# Editing a minibinder against an Acidobacteriota protein

The target is a metallo-beta-lactamase domain-containing protein from an Acidobacteriota bacterium.

Target sequence: MKTPHTAESHAIHIRDGDATLVYTADTGFDESLATLANRVDLFILECSFVKDKPAQKHLELSEAIHLIRKAKAKRAMLTHFYPEWDDVDVEEELAKFSPMCEVIEATDGLSIVV

Starting binder sequence: GLRVTILRARRPTADPDAPPPEDERPQIIVPRGDDGALLLRSDGSIEPDSPSSRPFEFTVNGRTYRRNLEVRVQ

The predicted pose of the binder on its target:
């Protein structure tokens, strides 16, 4: 599975019955991710950086929140945290954006039902 | 329903331009109870974990696929 367009992005939409999810994988900012994730039950996004991202091929928090808001996802999950996040509280940073749906911080071993 | 398990939520390297390791483990598992699983890598590639009695439906880059997991006979 490969994209014809972006080397750093192979986003995937999965459906099993009525349950839907999108996983962005590693990606830079792309508005079409919100279209892919339109009204999904769970939108899983990389959130590599807190702010002022050092690379265009990844997302920072404000970009992830923009995509979640535009997609109108029922819930979202952020993952792929680069070490900038080690000294930053994800919940506190999320609260600054007043997210419109539940946004879950991924941790190793976290399991949820979509 | 669909269940998602995160295997690795954090990146150990500070270099955002480093390519993923050639032997990268899956980051996310999407199991279907006893009926197979999709294993997702950080680049969005999928590998089957076990046989499934019903296909997964997934969309990559605007294309929709409906696949059973492959069974390998040793």
């Amino acid at each position: 599975m490969k994209t014809p367009h972006t080397a750093e992005s192979h986003a995937i939409h999965i459906r099993d019955g009525d349950a839907t999810l999108v996983y962005t994988a590693d990606t830079g900012f792309d508005e079409s991710l919100a279209t892919l994730a339109n009204r999904v039950d769970l939108f899983i996004l990389e959130c590599s950086f807190v702010k002022d991202k050092p690379a265009q091929k990844h997302l920072e928090l404000s970009e992830a929140i923009h995509l979640i808001r535009k997609a109108k996802a029922k819930r979202a999950m952020l993952t792929h945290f680069y070490p900038e996040w080690d000294d930053v509280d994800v919940e506190e940073e999320l609260a600054k954006f007043s997210p419109m749906c539940e946004v879950i911080e991924a941790t190793d071993g976290l399991s949820i039902v979509v | 329903g669909l269940r998602v398990t995160i295997l690795r939520a954090r990146r150990p390297t500070a270099d955002p331009d480093a390519p993923p390791p050639e032997d990268e483990r899956p980051q996310i598992i999407v199991p279907r109870g006893d009926d197979g699983a999709l294993l997702l890598r950080s680049d969005g590639s999928i590998e089957p974990d076990s046989p499934s009695s019903r296909p997964f439906e997934f969309t990559v880059n605007g294309r929709t696929y409906r696949r059973n997991l492959e069974v390998r006979v040793q």

All structures and outcomes described here are computed predictions, and none has been checked by experiment.

## Leu40 to Met and Glu57 to Asp

The first step edits binder Leu40, which rests against target Tyr23, and binder Glu57, which forms a salt bridge and a backbone hydrogen bond with target Arg15. With both edits, the binder is predicted to bind equally well, and the starting design is kept. Met40 also reaches target Ile12 and Ile14, while the shorter Asp57 retains only the backbone bond. Gain and loss may cancel.

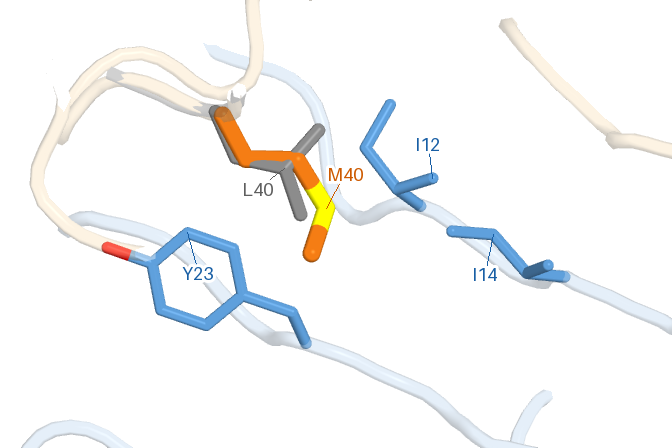
Leu40 to Met beside target Ile12, Ile14 and Tyr23, with the old side chain gray, the new one orange and target residues blue. Dashes in these pictures mark polar contacts in a single prediction; some don't hold up in repeat predictions, and the text doesn't count them.

## Ile6 to Gln and Arg32 to Gln

Binder Ile6 lies against target Met77 and Ala106, and binder Arg32 forms a salt bridge with target Asp16. Compared with the best design so far, the variant shows no change in predicted affinity and is set aside. Gln6 trades Met77 for a hydrogen bond to target Thr79, and Gln32 hydrogen-bonds to Asp16. These polar contacts plausibly replace what is lost.

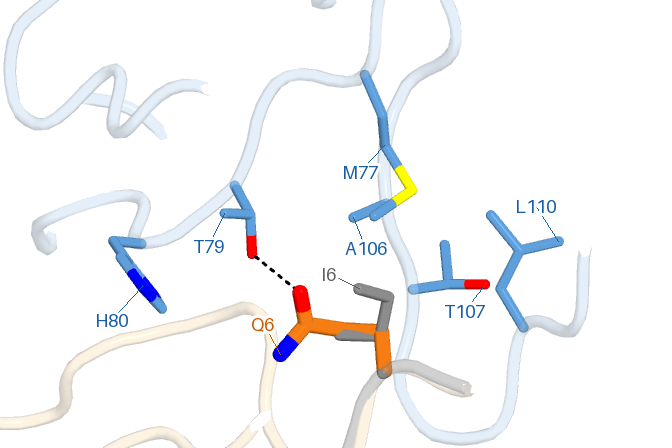
Ile6 to Gln near target Met77, Thr79 and Ala106.

## Phe58 to Leu

Binder Phe58 covers target Ile12 and Ile14. The edited binder is computed to be on par with the best design so far, which stands. Leu58 makes no lasting target contact, so the aromatic ring appears dispensable in this setting.

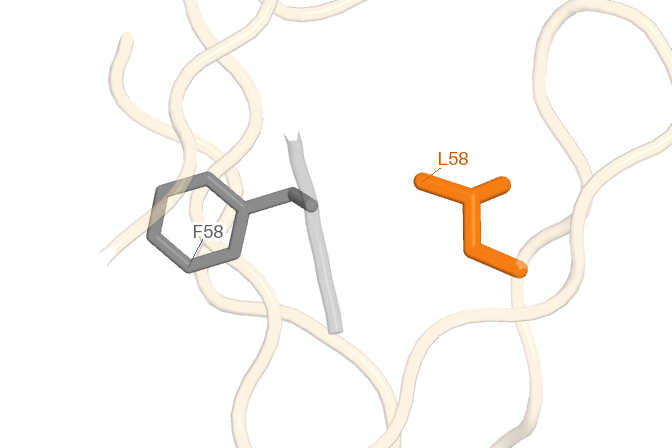
Phe58 to Leu, with the old binder laid onto the new pose and no target residue close enough to draw.

## Arg8 to Pro and Asp49 to Leu

Binder Arg8, in a loop, only grazes target Thr79 and Asp108, and binder Asp49 has no stable target contact. The variant is expected to gain affinity, and both edits are carried forward. Neither new residue engages the target much, but binder Leu7 now meets target Asp108 and binder Arg11 gains a salt bridge with target Glu46. Proline may stiffen the loop, although the two edits cannot be separated.

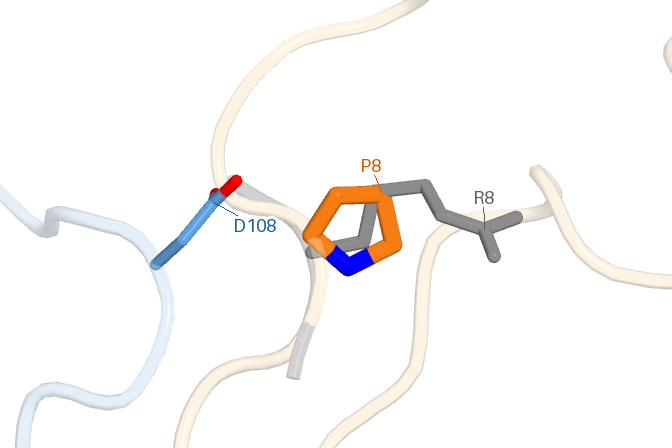
Arg8 to Pro beside target Asp108.

## Ser42 to Gly

Binder Ser42 hydrogen-bonds to target Asp26 through both backbone and side chain. With glycine here, the model has the binder binding equally well, and the edit is not kept. The backbone bond survives, which suggests that the hydroxyl adds little.

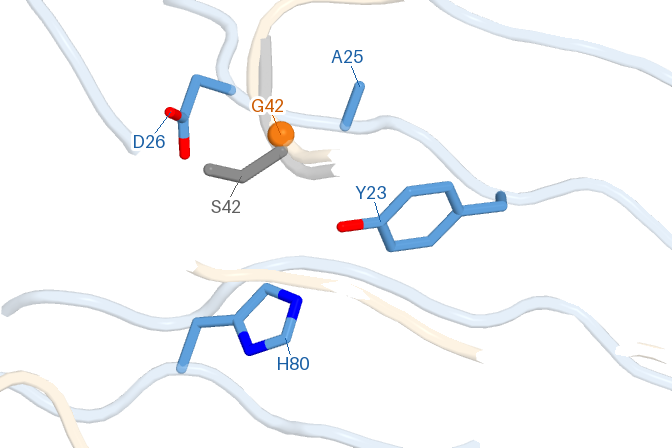
Ser42 to Gly near target Tyr23, Ala25, Asp26 and His80.

## Val4 to Ile and Arg10 to Met

Binder Val4 sits against target Leu42 and Ile44, while binder Arg10 touches target Phe81 and forms salt bridges with target Asp86 and Glu105. Relative to the best design so far, predicted affinity falls, and the edits are dropped. Ile4 finds other hydrophobic partners in target Leu21, Ile112 and Val114, but Met10 holds no steady contact. The missing charge is a plausible cause, though it is not isolated.

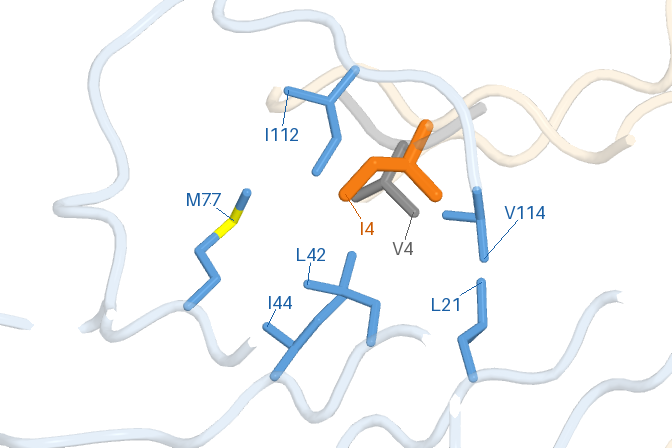
Val4 to Ile among target Leu21, Leu42, Ile44, Ile112 and Val114.

## Ala9 to Asn

Binder Ala9 nestles against target Ala106 and Thr107, and its backbone bonds to target His80, Phe81 and Asp108. The edited binder is likely looser in the model and is set aside. Asn9 keeps these contacts and adds a hydrogen bond to the Ala106 backbone, so the contacts do not explain the loss. A larger, polar group may be costly to bury here.

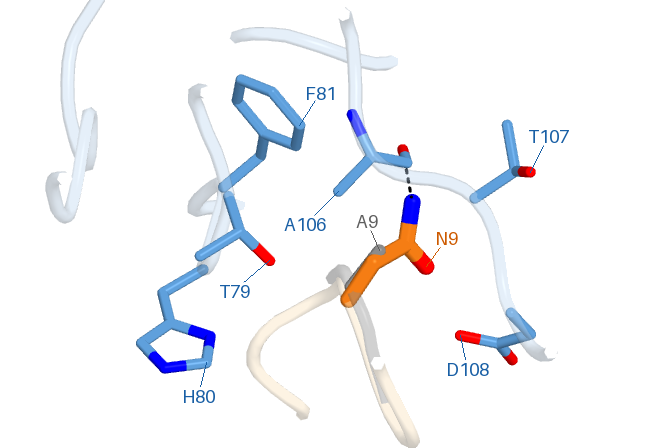
Ala9 to Asn among target His80, Phe81, Ala106, Thr107 and Asp108.

## Ile6 to Leu and Arg54 to Tyr

Besides touching target Met77 and Ala106, binder Ile6 pairs its backbone with target Gly109 and Leu110. Binder Arg54 forms a salt bridge with target Asp16. The variant is predicted to lose a great deal of affinity and is discarded. No reliable bound arrangement emerges, so contacts cannot be compared. Tyrosine cannot supply the salt bridge, but either edit could be responsible.

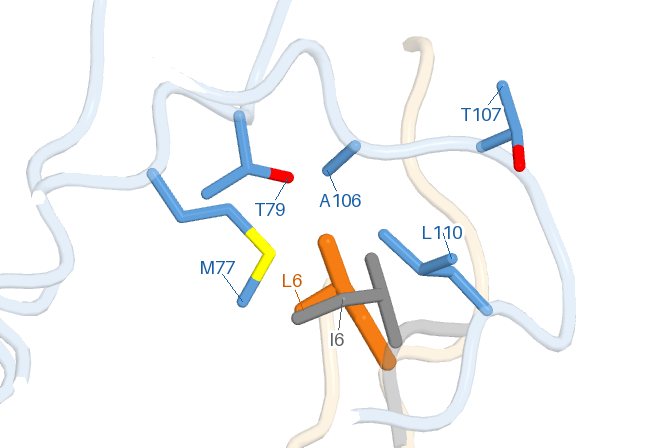
Ile6 to Leu near target Met77, Ala106 and Leu110.

## Val4 to Ser and Ser42 to Glu

Binder Val4 contacts target Leu42 and Ile44, and binder Ser42 bonds to target Asp26. If both edits are made, the binder is expected to bind far worse, so neither is kept. Ser4 retains only its backbone bond to target Ile112, and Glu42 brings a negative charge close to Asp26. Lost hydrophobic packing and charge repulsion may both contribute.

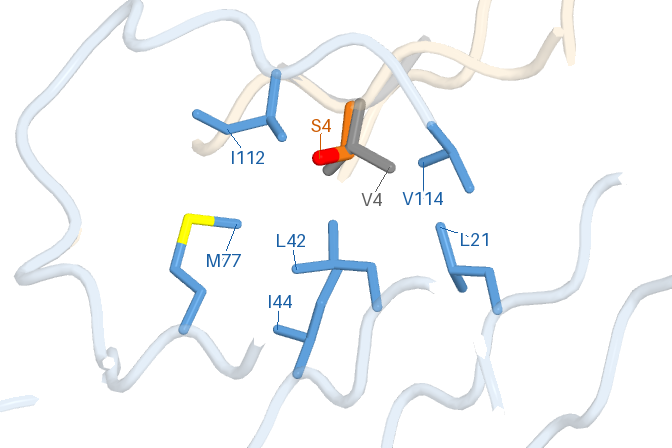
Val4 to Ser near target Leu42, Ile44 and Ile112.

## Ile28 to Asn

Binder Ile28 leans on target Tyr23. Against the best design so far, the variant shows a loss of computed affinity and is dropped. Asn28 makes no lasting contact, and the binder shifts on the target. A nonpolar side chain against the tyrosine probably helps to seat it.

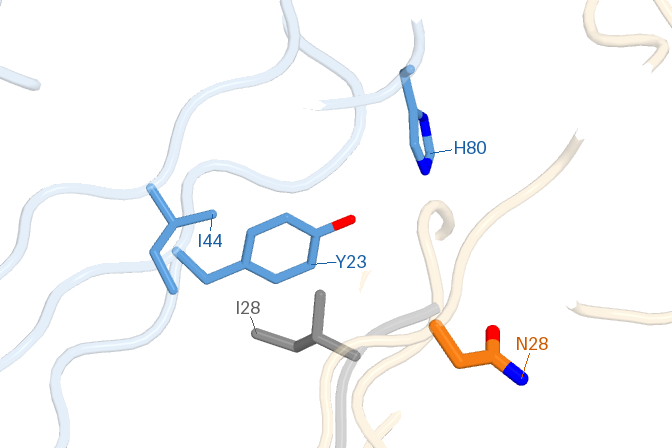
Ile28 to Asn near target Tyr23, Ile44 and His80.

## Gln27 to Asp and Arg54 to Asp

Binder Gln27 just brushes target His80, and binder Arg54 pairs with target Asp16. The edited binder is predicted to be much looser and is discarded. Asp27 touches and hydrogen-bonds to target Tyr23 but lies near the like-charged target Asp26, while Asp54 loses the salt bridge. Both edits put negative charge where the target is acidic, which probably disfavors them.

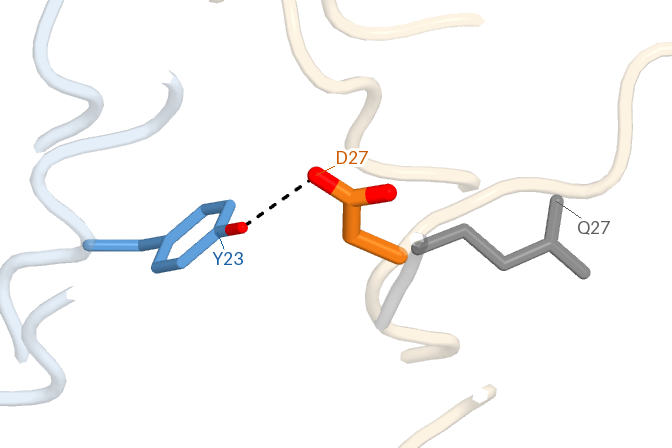
Gln27 to Asp beside target Tyr23.

## Leu2 to Ile and Phe58 to Val

Binder Leu2 touches target Asp16 and Val114, and binder Phe58 covers target Ile12 and Ile14. The variant is modelled as losing affinity and is not kept. Ile2 preserves its contacts and adds target Ala19, whereas Val58 hardly reaches the isoleucines. Since Leu58 also loses contact without an evident cost, that loss alone is an incomplete explanation.

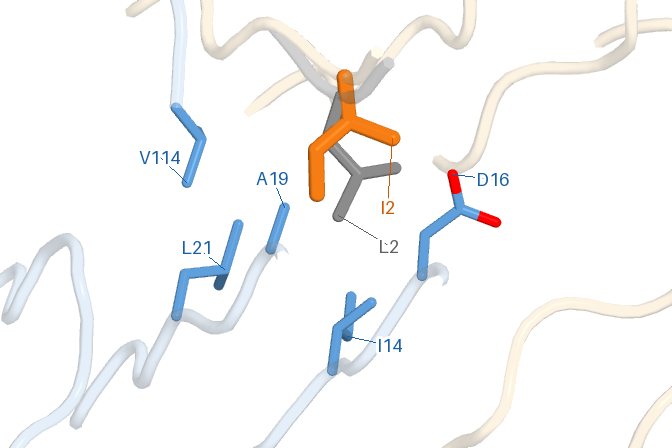
Leu2 to Ile near target Asp16, Ala19 and Val114.

## Leu40 to Phe and Phe58 to Leu

Binder Leu40 lies against target Ile12 and Tyr23, and binder Phe58 against target Ile12 and Ile14. With these edits, the binder is predicted to bind far worse, and both are dropped. Phe40 adds Ile14 to its partners, and Leu58 keeps only Ile14. Leu58 alone is neutral in the starting design, so suspicion falls on Phe40 or the combination. A rigid ring may fit less easily than flexible methionine.

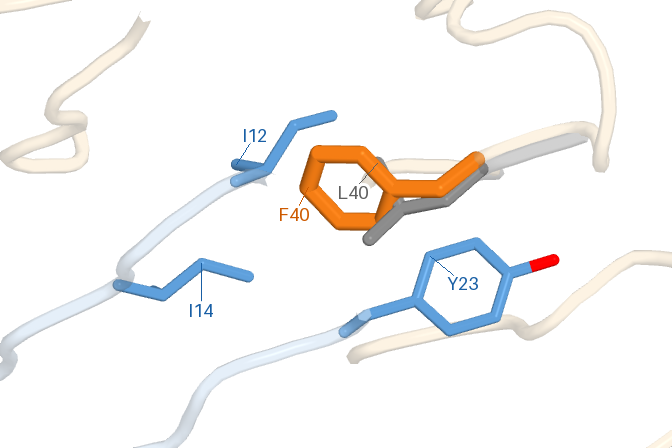
Leu40 to Phe beside target Ile12, Ile14 and Tyr23.

## Val4 to Met

Binder Val4 rests on target Leu42 and Ile44. In comparison with the best design so far, predicted affinity is unchanged, and valine stays. Met4 keeps both partners and extends to target Met77 and Ile112. The site seems to accept a longer, flexible hydrophobic chain without rewarding it.

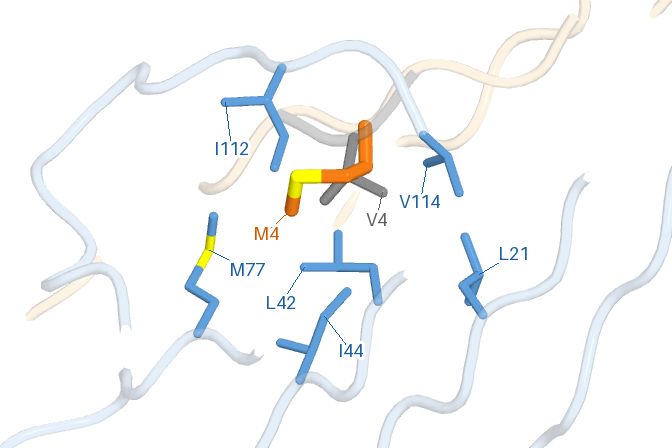
Val4 to Met among target Leu42, Ile44, Met77 and Ile112.

## Val4 to Phe and Arg54 to Asn

This step edits binder Val4, against target Leu42 and Ile44, and binder Arg54, paired with target Asp16. The binder is computed to be much looser, and the edits are discarded. The model cannot place it with confidence. Phenylalanine may be too bulky, but every variant lacking Arg54 fares very poorly, each alongside a different second edit, which implicates the arginine.

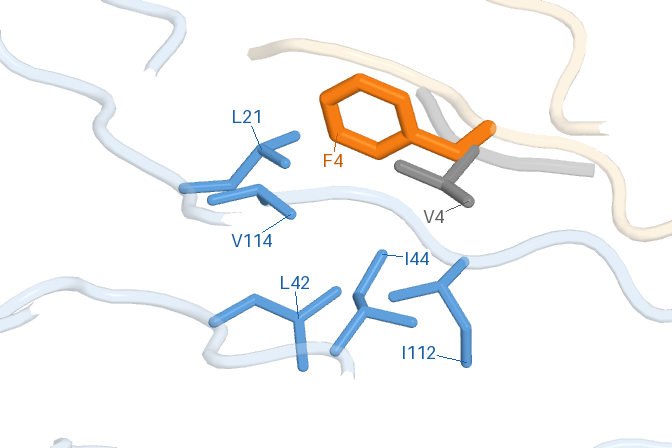
Val4 to Phe near target Leu21, Leu42, Ile44 and Ile112.

## Gly1 to Asn and Arg41 to Ile

Binder Gly1 only skims target Asp16, as binder Arg41 does target Tyr23 and Ala25. The variant is expected to lose much of its affinity and is set aside. Asn1 remains peripheral, but Ile41 settles on target Ile14 and Tyr23, while binder Leu40 loses target Ile12 and Tyr23. The new hydrophobic residue may displace its neighbor and disturb the strand.

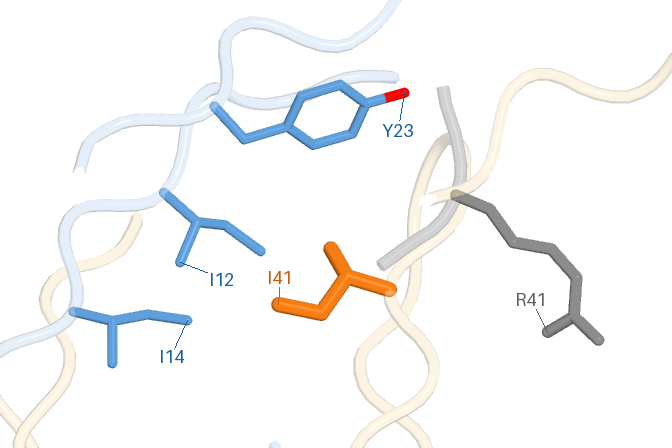
Arg41 to Ile near target Ile12, Ile14 and Tyr23, with the old binder laid onto the new pose.

## Ile46 to Pro

Binder Ile46, in a strand, touches target Ile12. With proline here, the binder is predicted to bind worse, and the edit is dropped. Pro46 still touches Ile12, but nearby binder Ser42 loses its side-chain bond to target Asp26. Proline lacks a backbone amide hydrogen and may distort the strand.

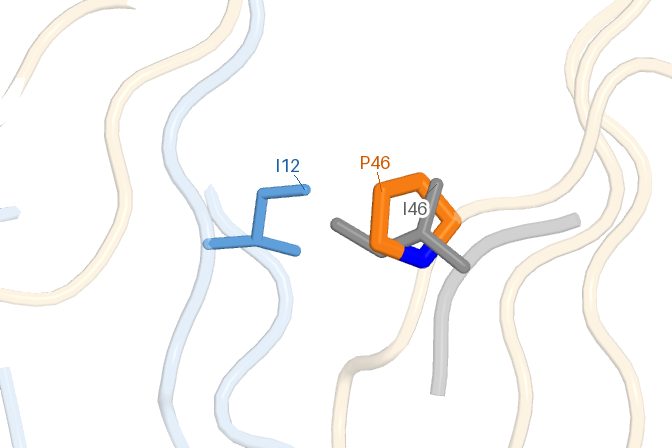
Ile46 to Pro beside target Ile12.

## Pro31 to Asn

Binder Pro31, also in a strand, has no stable target contact. Compared with the best design so far, the variant shows a gain in predicted affinity, and the edit is carried forward. Asn31 likewise makes no steady contact, but adjacent binder Val30 now reaches target Leu21. Removing proline may let the strand settle closer.

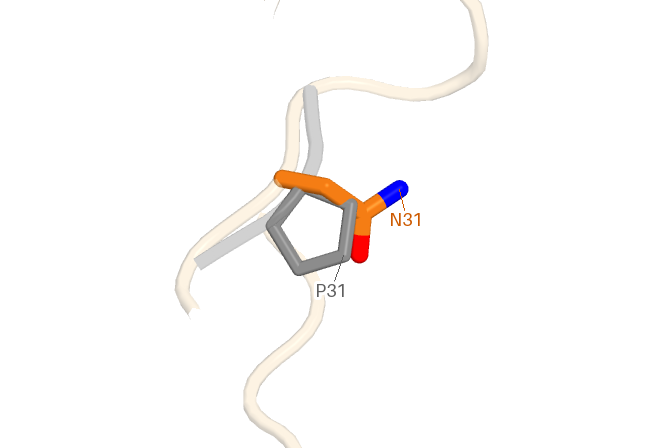
Pro31 to Asn, with no target residue close enough to draw.

## Arg3 to Glu and Ala9 to Trp

Binder Arg3 hydrogen-bonds to target Ser111, and binder Ala9 is held by target His80, Phe81 and Ala106 to Asp108. The edited binder is likely looser in the model and is not kept. Glu3 preserves the Ser111 bond, but Trp9 only grazes Phe81 and Asp108, and binder Arg10 loses its salt bridges. Tryptophan probably pushes the loop away, although Glu3 may contribute.

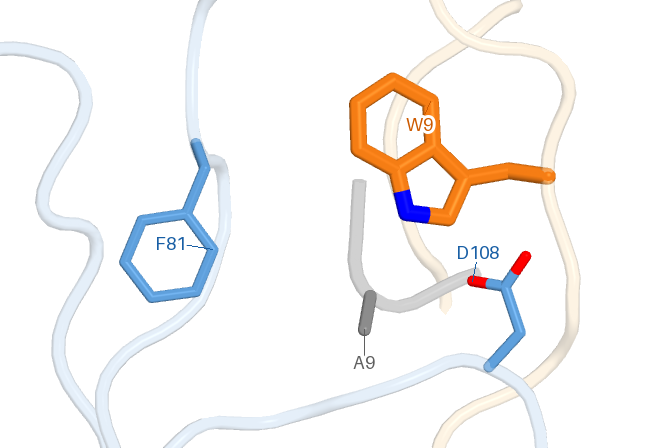
Ala9 to Trp near target Phe81 and Asp108, with the old binder laid onto the new pose.

## The resulting design

The best design overall carries Arg8 to Pro, Asp49 to Leu and Pro31 to Asn. It is predicted to bind far better than the starting design, with a confidently modelled interface.

Final binder sequence: GLRVTILPARRPTADPDAPPPEDERPQIIVNRGDDGALLLRSDGSIEPLSPSSRPFEFTVNGRTYRRNLEVRVQ

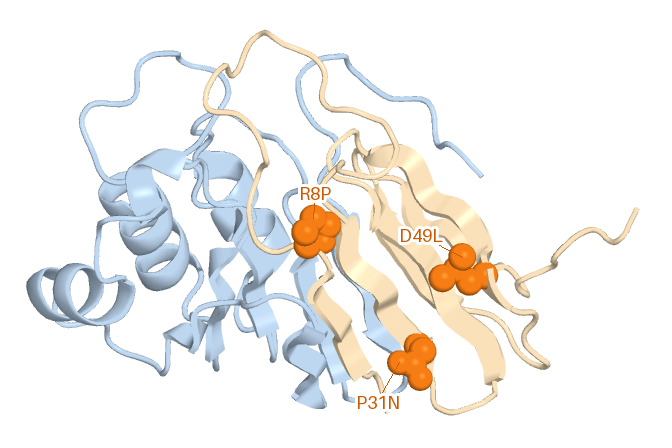
The whole final complex, with the target pale blue, the binder pale orange and side chains that differ from the start as orange spheres.

## What this target wants from a binder

The predictions favor a binder that pairs its backbone with the target at Gly109 to Val114, through binder positions 2, 4 and 6, and at His13 and Arg15, through positions 59 and 57. Nonpolar side chains suit the surface between: valine or methionine at binder position 4 against target Ile44, isoleucine at 28 and leucine or methionine at 40 against target Tyr23, and isoleucine at 46 against target Ile12. Binder position 9 favors a small alanine beside target Ala106 and Thr107.

The target's acidic residues favor positive partners, with binder Arg54 facing Asp16, Arg10 facing Asp86 and Glu105, and Arg11 facing Asp26 and Glu46. This evidence is indirect, since Arg54 and Arg10 change only in paired edits and Arg11 is never edited.

The predicted gains come from positions with little target contact, probably through backbone shape, with proline accepted in the loop at binder position 8 but disfavored in strands at 31 and 46. Beyond that, the predictions favor avoiding larger residues at position 9, polar ones at 28 and, more tentatively, aromatic rings at 4 and 40 and negative charge near target Asp16 or Asp26.